User: The target is a bacterial organic solvent tolerance-like N-terminal domain-containing protein, and the binder is an antibody Fv.

Target sequence: MKKRLWIGLILFCFLLTKYSYAIDGSELTITADKAVWDKKQGVTVLSGKVVVAKGKASFTADMVEITGQMGKIKALKGTGNIHFSDLERDITMLADRIELSDWEKQITASGKVKITRKETIADADTAVYSQSQQRVVLTGAATISQPNGNISGKKIIYHLQEERLEVIEGVRAWWKW

Starting design: VH: QVQLQESGPGLVKPSETLSLTCTVSGFSVSGNIWHWVRQAPGKGLEWLGVIYDSGDTNYNTPFTSRLTISVDTSKNQFSLKLSSVTAADTAVYYCARELGFAFDHWGQGTLVTVSS VL: EIVLTQSPDFQSVTPKEKVTITCRASQSVVYNLHWYQQKPDQSPKLLIKHASTLMSGIPSRFSGSGSGTDFTLTINSLEAEDAATYYCQQGFFRPITFGQGTKLEIK

Computed backbone of the complex, before any changes:
Amino acid sequence: MKKRLWIGLILFCFLLTKYSYAIDGSELTITADKAVWDKKQGVTVLSGKVVVAKGKASFTADMVEITGQMGKIKALKGTGNIHFSDLERDITMLADRIELSDWEKQITASGKVKITRKETIADADTAVYSQSQQRVVLTGAATISQPNGNISGKKIIYHLQEERLEVIEGVRAWWKW
Amino acid sequence: QVQLQESGPGLVKPSETLSLTCTVSGFSVSGNIWHWVRQAPGKGLEWLGVIYDSGDTNYNTPFTSRLTISVDTSKNQFSLKLSSVTAADTAVYYCARELGFAFDHWGQGTLVTVSS
Amino acid sequence: EIVLTQSPDFQSVTPKEKVTITCRASQSVVYNLHWYQQKPDQSPKLLIKHASTLMSGIPSRFSGSGSGTDFTLTINSLEAEDAATYYCQQGFFRPITFGQGTKLEIK
């Protein structure tokens, strides 16, 4: 119950029902031009203008691979031109790939990641949201930019509960006071 | 104050290359996503293409063979080249910034006429 | 390509009246639908992003609604300065596309 109430910056709230249930009545929807089911391997591949949506969060991809069985998704991988939005948190994201796994409290975006919230832009090679650790970790030429300045490093950690930013290794910063 | 300003020749001959520059002030051209959009006289808006801060581009299908978008970080500018123009390319050309999948800043627009 | 079809193409309206403009997408864009106002000889101006989020500085008489394929821009009490052409835009898929526009004039 309490875990369904806590959601990170770039989350899809469609974690498996085994841990919690949806209270807002929103359903997961997936649309695509083509779908191929391999029941033997437990894999569904959707391709062509794929849209994954739940509530106010959604993303598009060129292809989505779903691993798991009916009622229990182990992993969801999106590849190609990821366009993600979460209207509740006012977040959008671009990436080459997105992955939600069956240990599931982790969402990984990779490949030229750009996250936008209001006038703040975060760039990195990889962004990892961890629900268990309540943080977002940006790695690979990580930068956070605002109109009045920016900060960069090899790794940036945003601690969600503390609302605290930690920048590690090769820190460079510029501000307009 | 953020401003985008298009510049370039207002008249281009058929079969030649249309070349425009967008000068950005108040933002760095680096780290942002930039678009070109055009509007033929009396017509609607037509998206031409985008350049990402990675340098990757994506062009609208009719323009894939004729369009080049590039960035000059030293001048804080990005540019458009459209080759082999015809009268159908006569339009007001806008540069724009994308934030969160929408265009939150636009240039003033510059009319380019393709005429013999 | 995602086609956005606006309705009506043109409307002549009396000040203080409620105006409704629709945008229909050829396939779902979920909430990724944005509205622009363009006055004569001006560049477009972003009014509403993501179907319903009003941009800073835009009068509260403007509102947006909808999801999936059907979207609505509403002006609840038309002012004279609202005479303009209005466009919807989707940014979820490439190529980015605009509606054909809806021109509002004041009677």

Where on the target does the antibody sit?

Reply: On a surface made mostly of strands, with some adjoining loops. All structures and outcomes here are computed, with no experiment behind them. Numbering runs sequentially along each chain and follows no antibody scheme.

VH D53 and D56 form salt bridges with target K114 and K112, respectively. VH L99 rests on target T116 and I121, and VH F101 covers target H83, F84, T92 and L94. VL F92 and F93, in CDR-L3, meet the region around target T60, while VL Y31 and H50 lie against target L87.

User: Does VL F92L tend to improve or spoil binding?

Reply: It tends to spoil predicted binding. The phenylalanine lies across target S58, F59, T60 and H83, and its backbone hydrogen-bonds to T60. Leucine keeps only the packing against T60, and VL Q27 loses its hydrogen bond to target K49. The reduced coverage probably explains the penalty in this setting. The starting design stays.

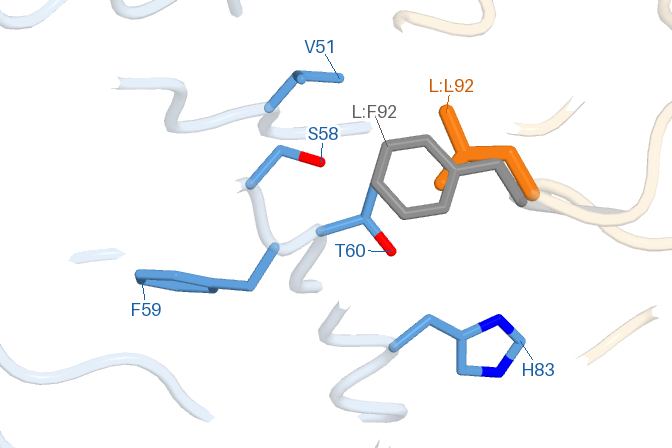
VL F92L near target S58, F59, T60 and H83, with the old side chain gray, the new one orange and target residues blue. Throughout, dashed lines are the polar contacts of just the one model drawn; a bond that most other predictions lack is treated as absent in the text.

User: Any binding penalty from VL G91H?

Reply: None; it's a predicted bonus. Glycine at this CDR-L3 position has no lasting target contact, whereas histidine grazes target H83. Elsewhere, VH R97 gains a salt bridge with target E119, although VH D104 also comes near that like charge. VL F92 picks up target V51, while VL Q27 loses its hydrogen bond to target K49 and VL V30 leaves target A53. The benefit may come from the interface settling differently. This becomes the best design so far.

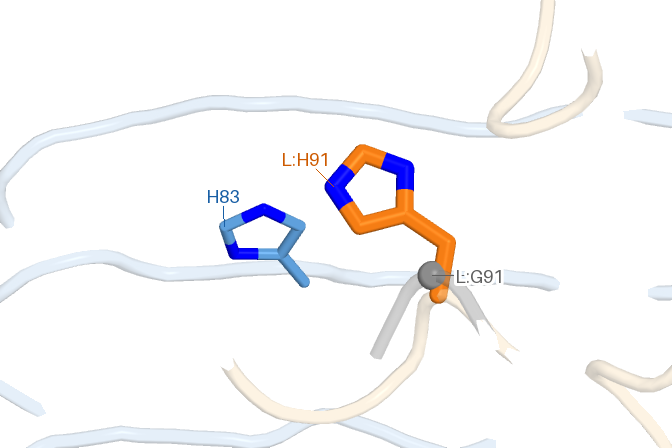
VL G91H beside target H83.

User: With that histidine in place, does the binder attach better after VL F92L?

Reply: Yes, it is predicted to attach better. Phenylalanine here touches target V51, S58, F59 and T60, with a backbone hydrogen bond to T60. Leucine again keeps only packing against T60, and VL V30 leaves target S58. These losses don't explain the gain, but the reversal shows that a mutation's effect can depend on its neighbor. VL G91H/F92L is carried forward.

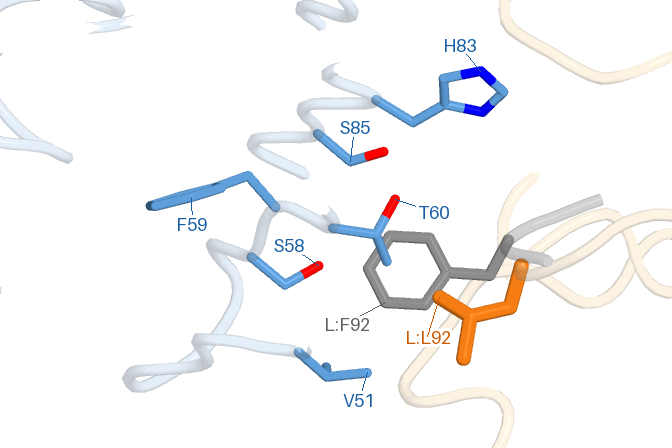
VL F92L near target V51, S58, F59, T60 and H83.

User: Is binding gained or reduced with VH G100N?

Reply: Reduced, in the prediction. This CDR-H3 glycine only brushes target T92 and T116. Asparagine rests against T92 and hydrogen-bonds to it, but that may not repay the cost of burying an amide or straining the loop. Glycine stays.

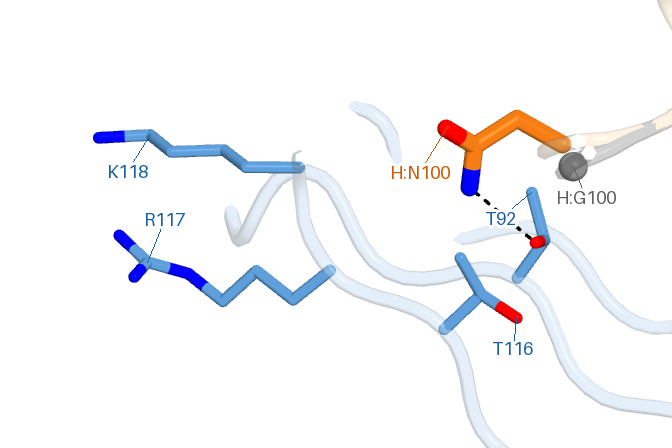
VH G100N near target T92 and T116.

User: True or false: VH F101G would outperform the best design so far.

Reply: False, it is predicted to underperform by a wide margin. The CDR-H3 ring spans target H83, T92 and L94, and without it the antibody cannot be placed reliably on the target. That suggests the ring is an anchor, and it is retained.

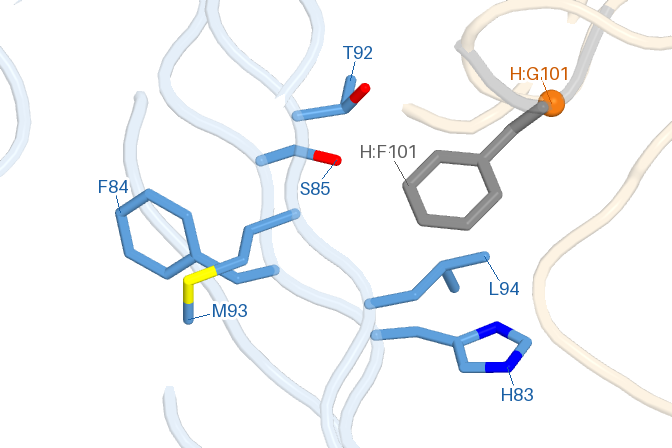
VH F101G laid onto the earlier design's pose, near target H83, T92 and L94.

User: Does VL Y31S tend to help or harm binding?

Reply: It seems to do neither in the prediction. The CDR-L1 tyrosine leans on target K56 and L87, while serine only just reaches L87. That packing appears dispensable, but the mutation is not kept.

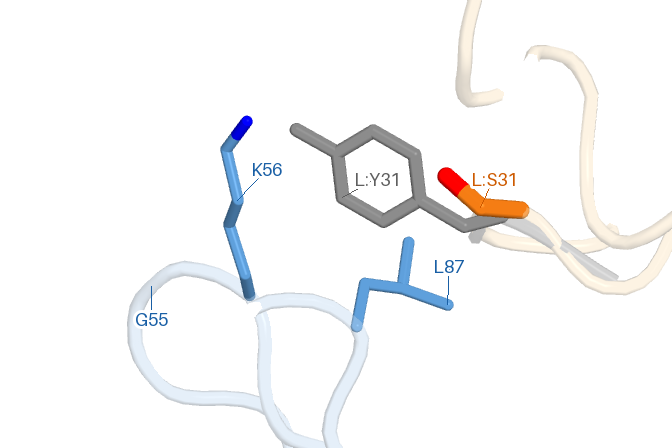
VL Y31S near target K56 and L87.

User: Does VL F93L carry a binding penalty?

Reply: None is predicted, and no bonus either. Both side chains contact target K49, V51 and T60, so a nonaromatic hydrophobic group seems sufficient. VL V30 gains contact with target S58 and VL L92 with target V51, while VL K49 loses its salt bridge to target D90. Phenylalanine stays.

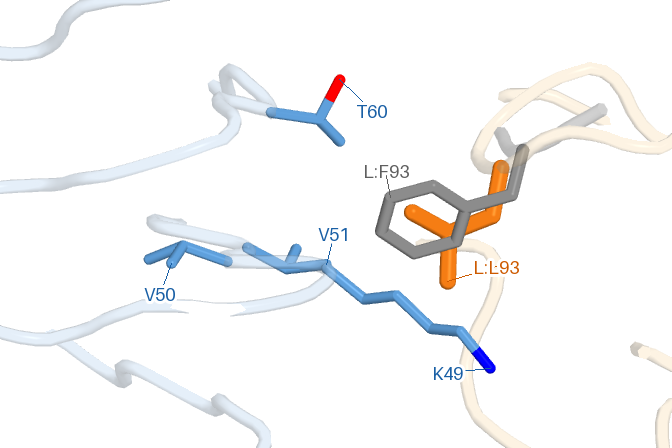
VL F93L near target K49, V51 and T60.

User: After VL K49D, does the binder attach better than before?

Reply: No, it is expected to attach about as before. This framework lysine pairs with target D90, whereas aspartate makes no persistent contact. A new hydrogen bond from VL H50 to target S85 may compensate, or the salt bridge may be worth little. Lysine is retained.

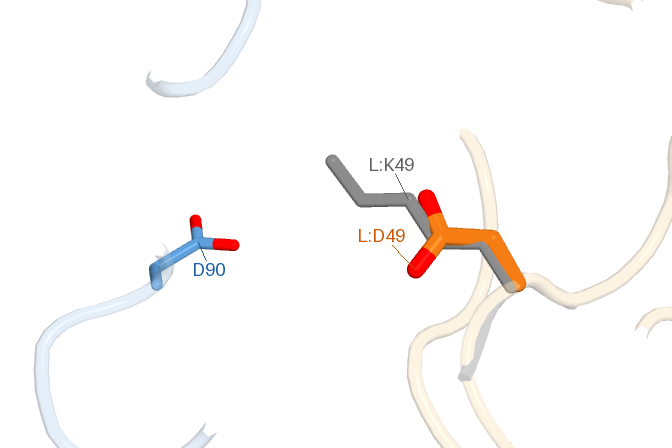
VL K49D beside target D90.

User: Is binding gained or reduced with VH D53Y?

Reply: Predicted binding is reduced. The CDR-H2 aspartate forms a salt bridge with target K114, despite lying near the negative target D123. Tyrosine lies against K114 and hydrogen-bonds to the backbone of target K112, while VH I33 loses contact with K114. The new contacts apparently cannot replace the charge pair and the lost packing. Aspartate stays.

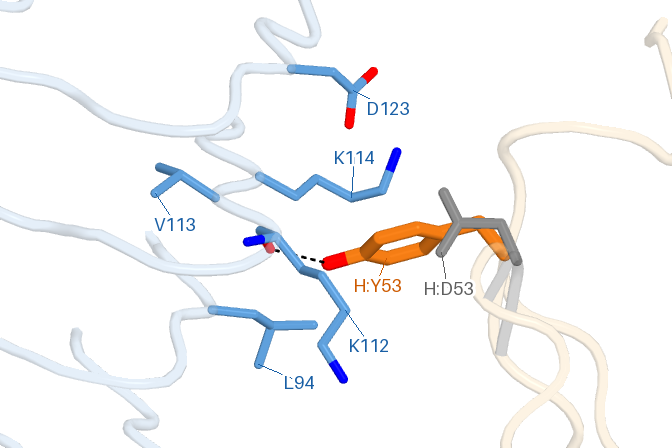
VH D53Y near target K112, K114 and D123.

User: True or false: VH D53K would beat the best design so far.

Reply: False, it is predicted to fall far behind. Lysine trades the salt bridge with target K114 for one with target D123. It also brings a positive charge toward target K112 and K114, and repulsion there plausibly outweighs the new pairing. The mutation is dropped.

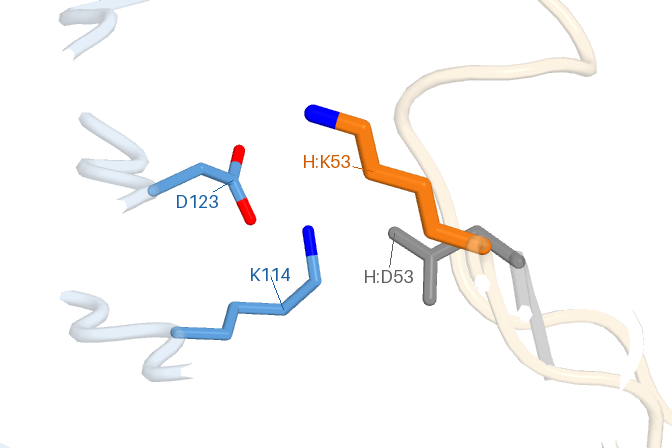
VH D53K near target K114 and D123.

User: Does VL M55E tend to improve or spoil binding?

Reply: Neither, as modelled. This CDR-L2 position has no sustained target contact with either side chain. The salt bridge from VL K49 to target D90 disappears, again at no evident cost. Methionine stays.

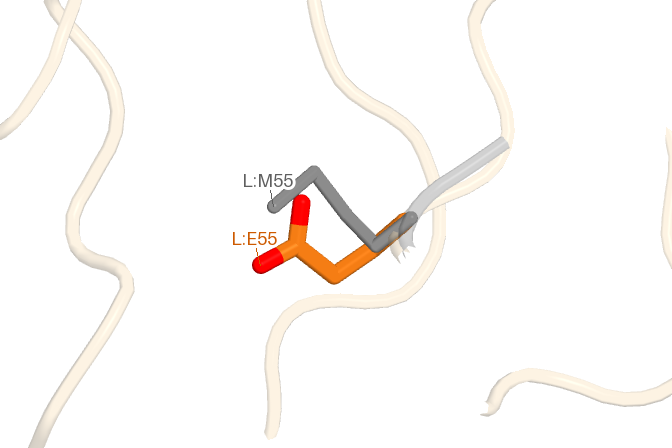
VL M55E, with no target residue close enough to be drawn.

User: Any binding penalty from VH F101S?

Reply: Yes, a predicted penalty. Serine holds none of the ring's contacts with target H83, T92 and L94. Like glycine, it is probably too small to cover this patch, so phenylalanine remains.

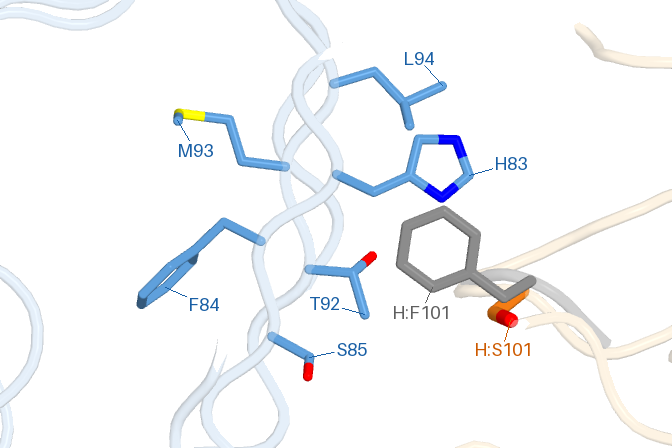
VH F101S near target H83, T92 and L94.

User: Does the binder attach better after VL H91Y?

Reply: No, about as before, by prediction. Tyrosine sits more fully against target H83 than histidine does, but the extra contact brings no clear benefit. Histidine stays.

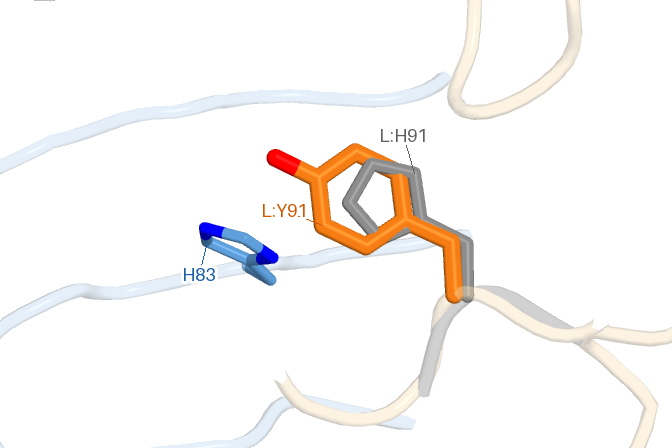
VL H91Y beside target H83.

User: In the round with VL K49Y, is binding gained or reduced?

Reply: Computed binding is reduced. Tyrosine replaces the salt bridge to target D90 with a hydrogen bond and packing against the same residue. Since aspartate is tolerated here, losing the positive charge is an unlikely explanation alone, and the bulky ring may fit poorly. Lysine remains.

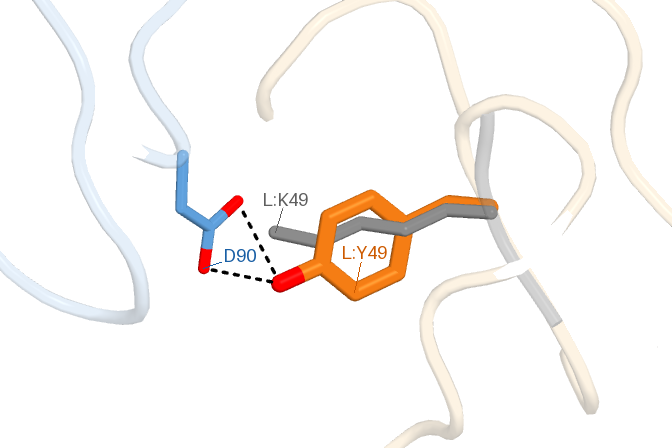
VL K49Y beside target D90.

User: True or false: VH L99Y would outperform the best design so far.

Reply: False, it is expected to underperform. The CDR-H3 leucine rests on target T116 and I121. Tyrosine keeps both, reaches target K118 and E119, and hydrogen-bonds to the backbone of target K118 and T120. These added contacts don't explain the loss, though accommodating the ring may carry a cost. Leucine stays.

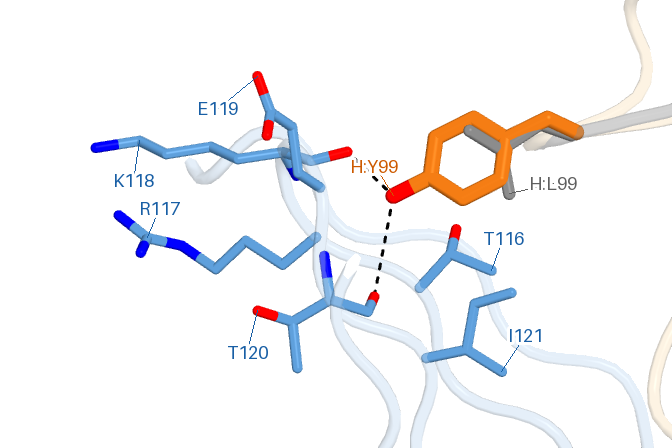
VH L99Y near target T116, K118, E119, T120 and I121.

User: Does VL P95E tend to improve or spoil binding?

Reply: It tends to improve predicted binding. Neither residue steadily touches the target, but VL H91 now settles against target H83, and the backbone of VL L92 hydrogen-bonds to target T60 and H83. Replacing the rigid proline may let CDR-L3 fit more closely, although this round cannot separate losing proline from gaining glutamate. The mutation joins VL G91H/F92L in the best design so far.

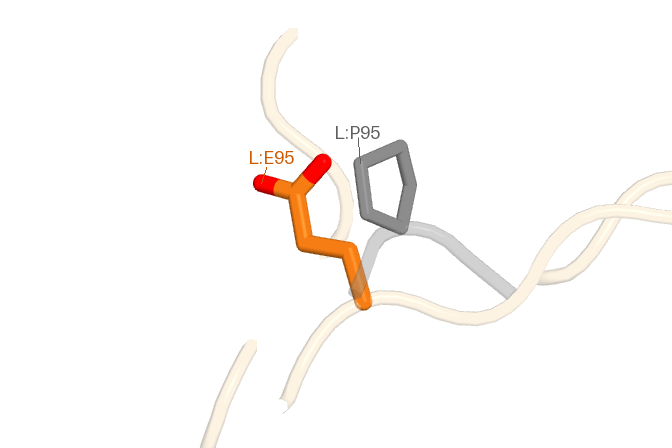
VL P95E, with no target residue close enough to be drawn.

User: Any binding penalty from VL L92D?

Reply: Yes, a large predicted one. Leucine lies against target T60, with backbone hydrogen bonds to target T60 and H83, and aspartate keeps none of this. A carboxylate is costly to remove from water, which may pull the loop away. The mutation is not kept.

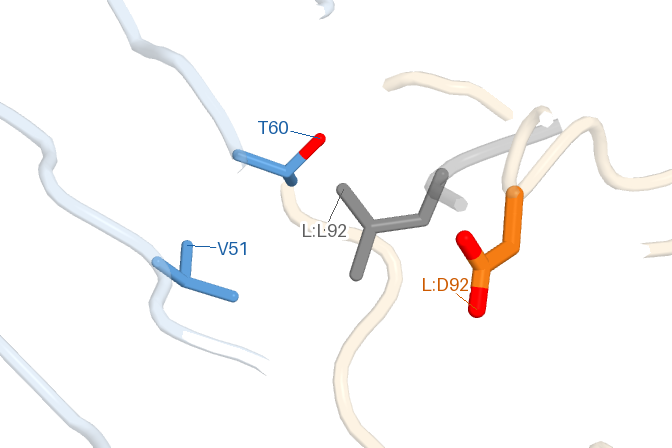
VL L92D near target V51 and T60.

User: Which design is best overall?

Reply: VL G91H/F92L/P95E, with VH unchanged. It is predicted to bind far better than the starting design, and its interface is modelled with confidence.

Final design: VH: QVQLQESGPGLVKPSETLSLTCTVSGFSVSGNIWHWVRQAPGKGLEWLGVIYDSGDTNYNTPFTSRLTISVDTSKNQFSLKLSSVTAADTAVYYCARELGFAFDHWGQGTLVTVSS VL: EIVLTQSPDFQSVTPKEKVTITCRASQSVVYNLHWYQQKPDQSPKLLIKHASTLMSGIPSRFSGSGSGTDFTLTINSLEAEDAATYYCQQHLFREITFGQGTKLEIK

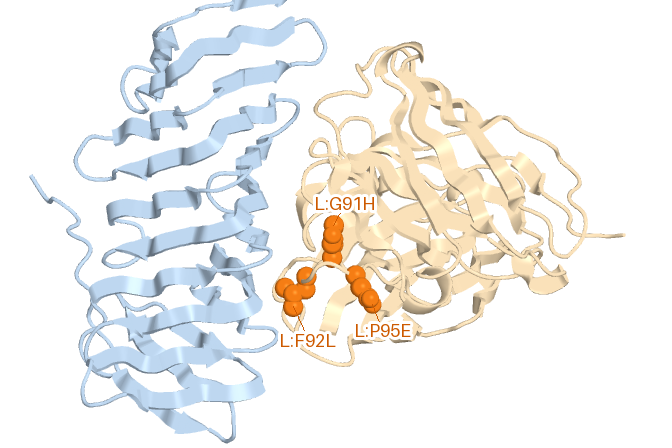
The whole final complex, with the target pale blue, the binder pale orange and side chains that differ from the start as orange spheres.

User: What does this target want from a binder?

Reply: In VH, the predictions favor a large hydrophobic side chain at 101 over target H83, T92 and L94, and a negative charge at 53 facing target K114. They also prefer leucine to tyrosine at 99 and glycine to asparagine at 100.

In VL, the gains all come from CDR-L3. The predictions favor histidine or tyrosine at 91 beside target H83, leucine at 92 against target T60 once VL H91 is present, and glutamate over proline at 95. Either phenylalanine or leucine serves at 93, and the VL Y31 ring and the salt bridge to target D90 appear optional.

They disfavor small residues at VH 101, lysine or tyrosine at VH 53, aspartate at VL 92 and tyrosine at VL 49. Several larger side chains add hydrogen bonds yet fare worse, so the predictions favor preserving the VH anchors and fitting CDR-L3 to the target's strands over simply adding contacts.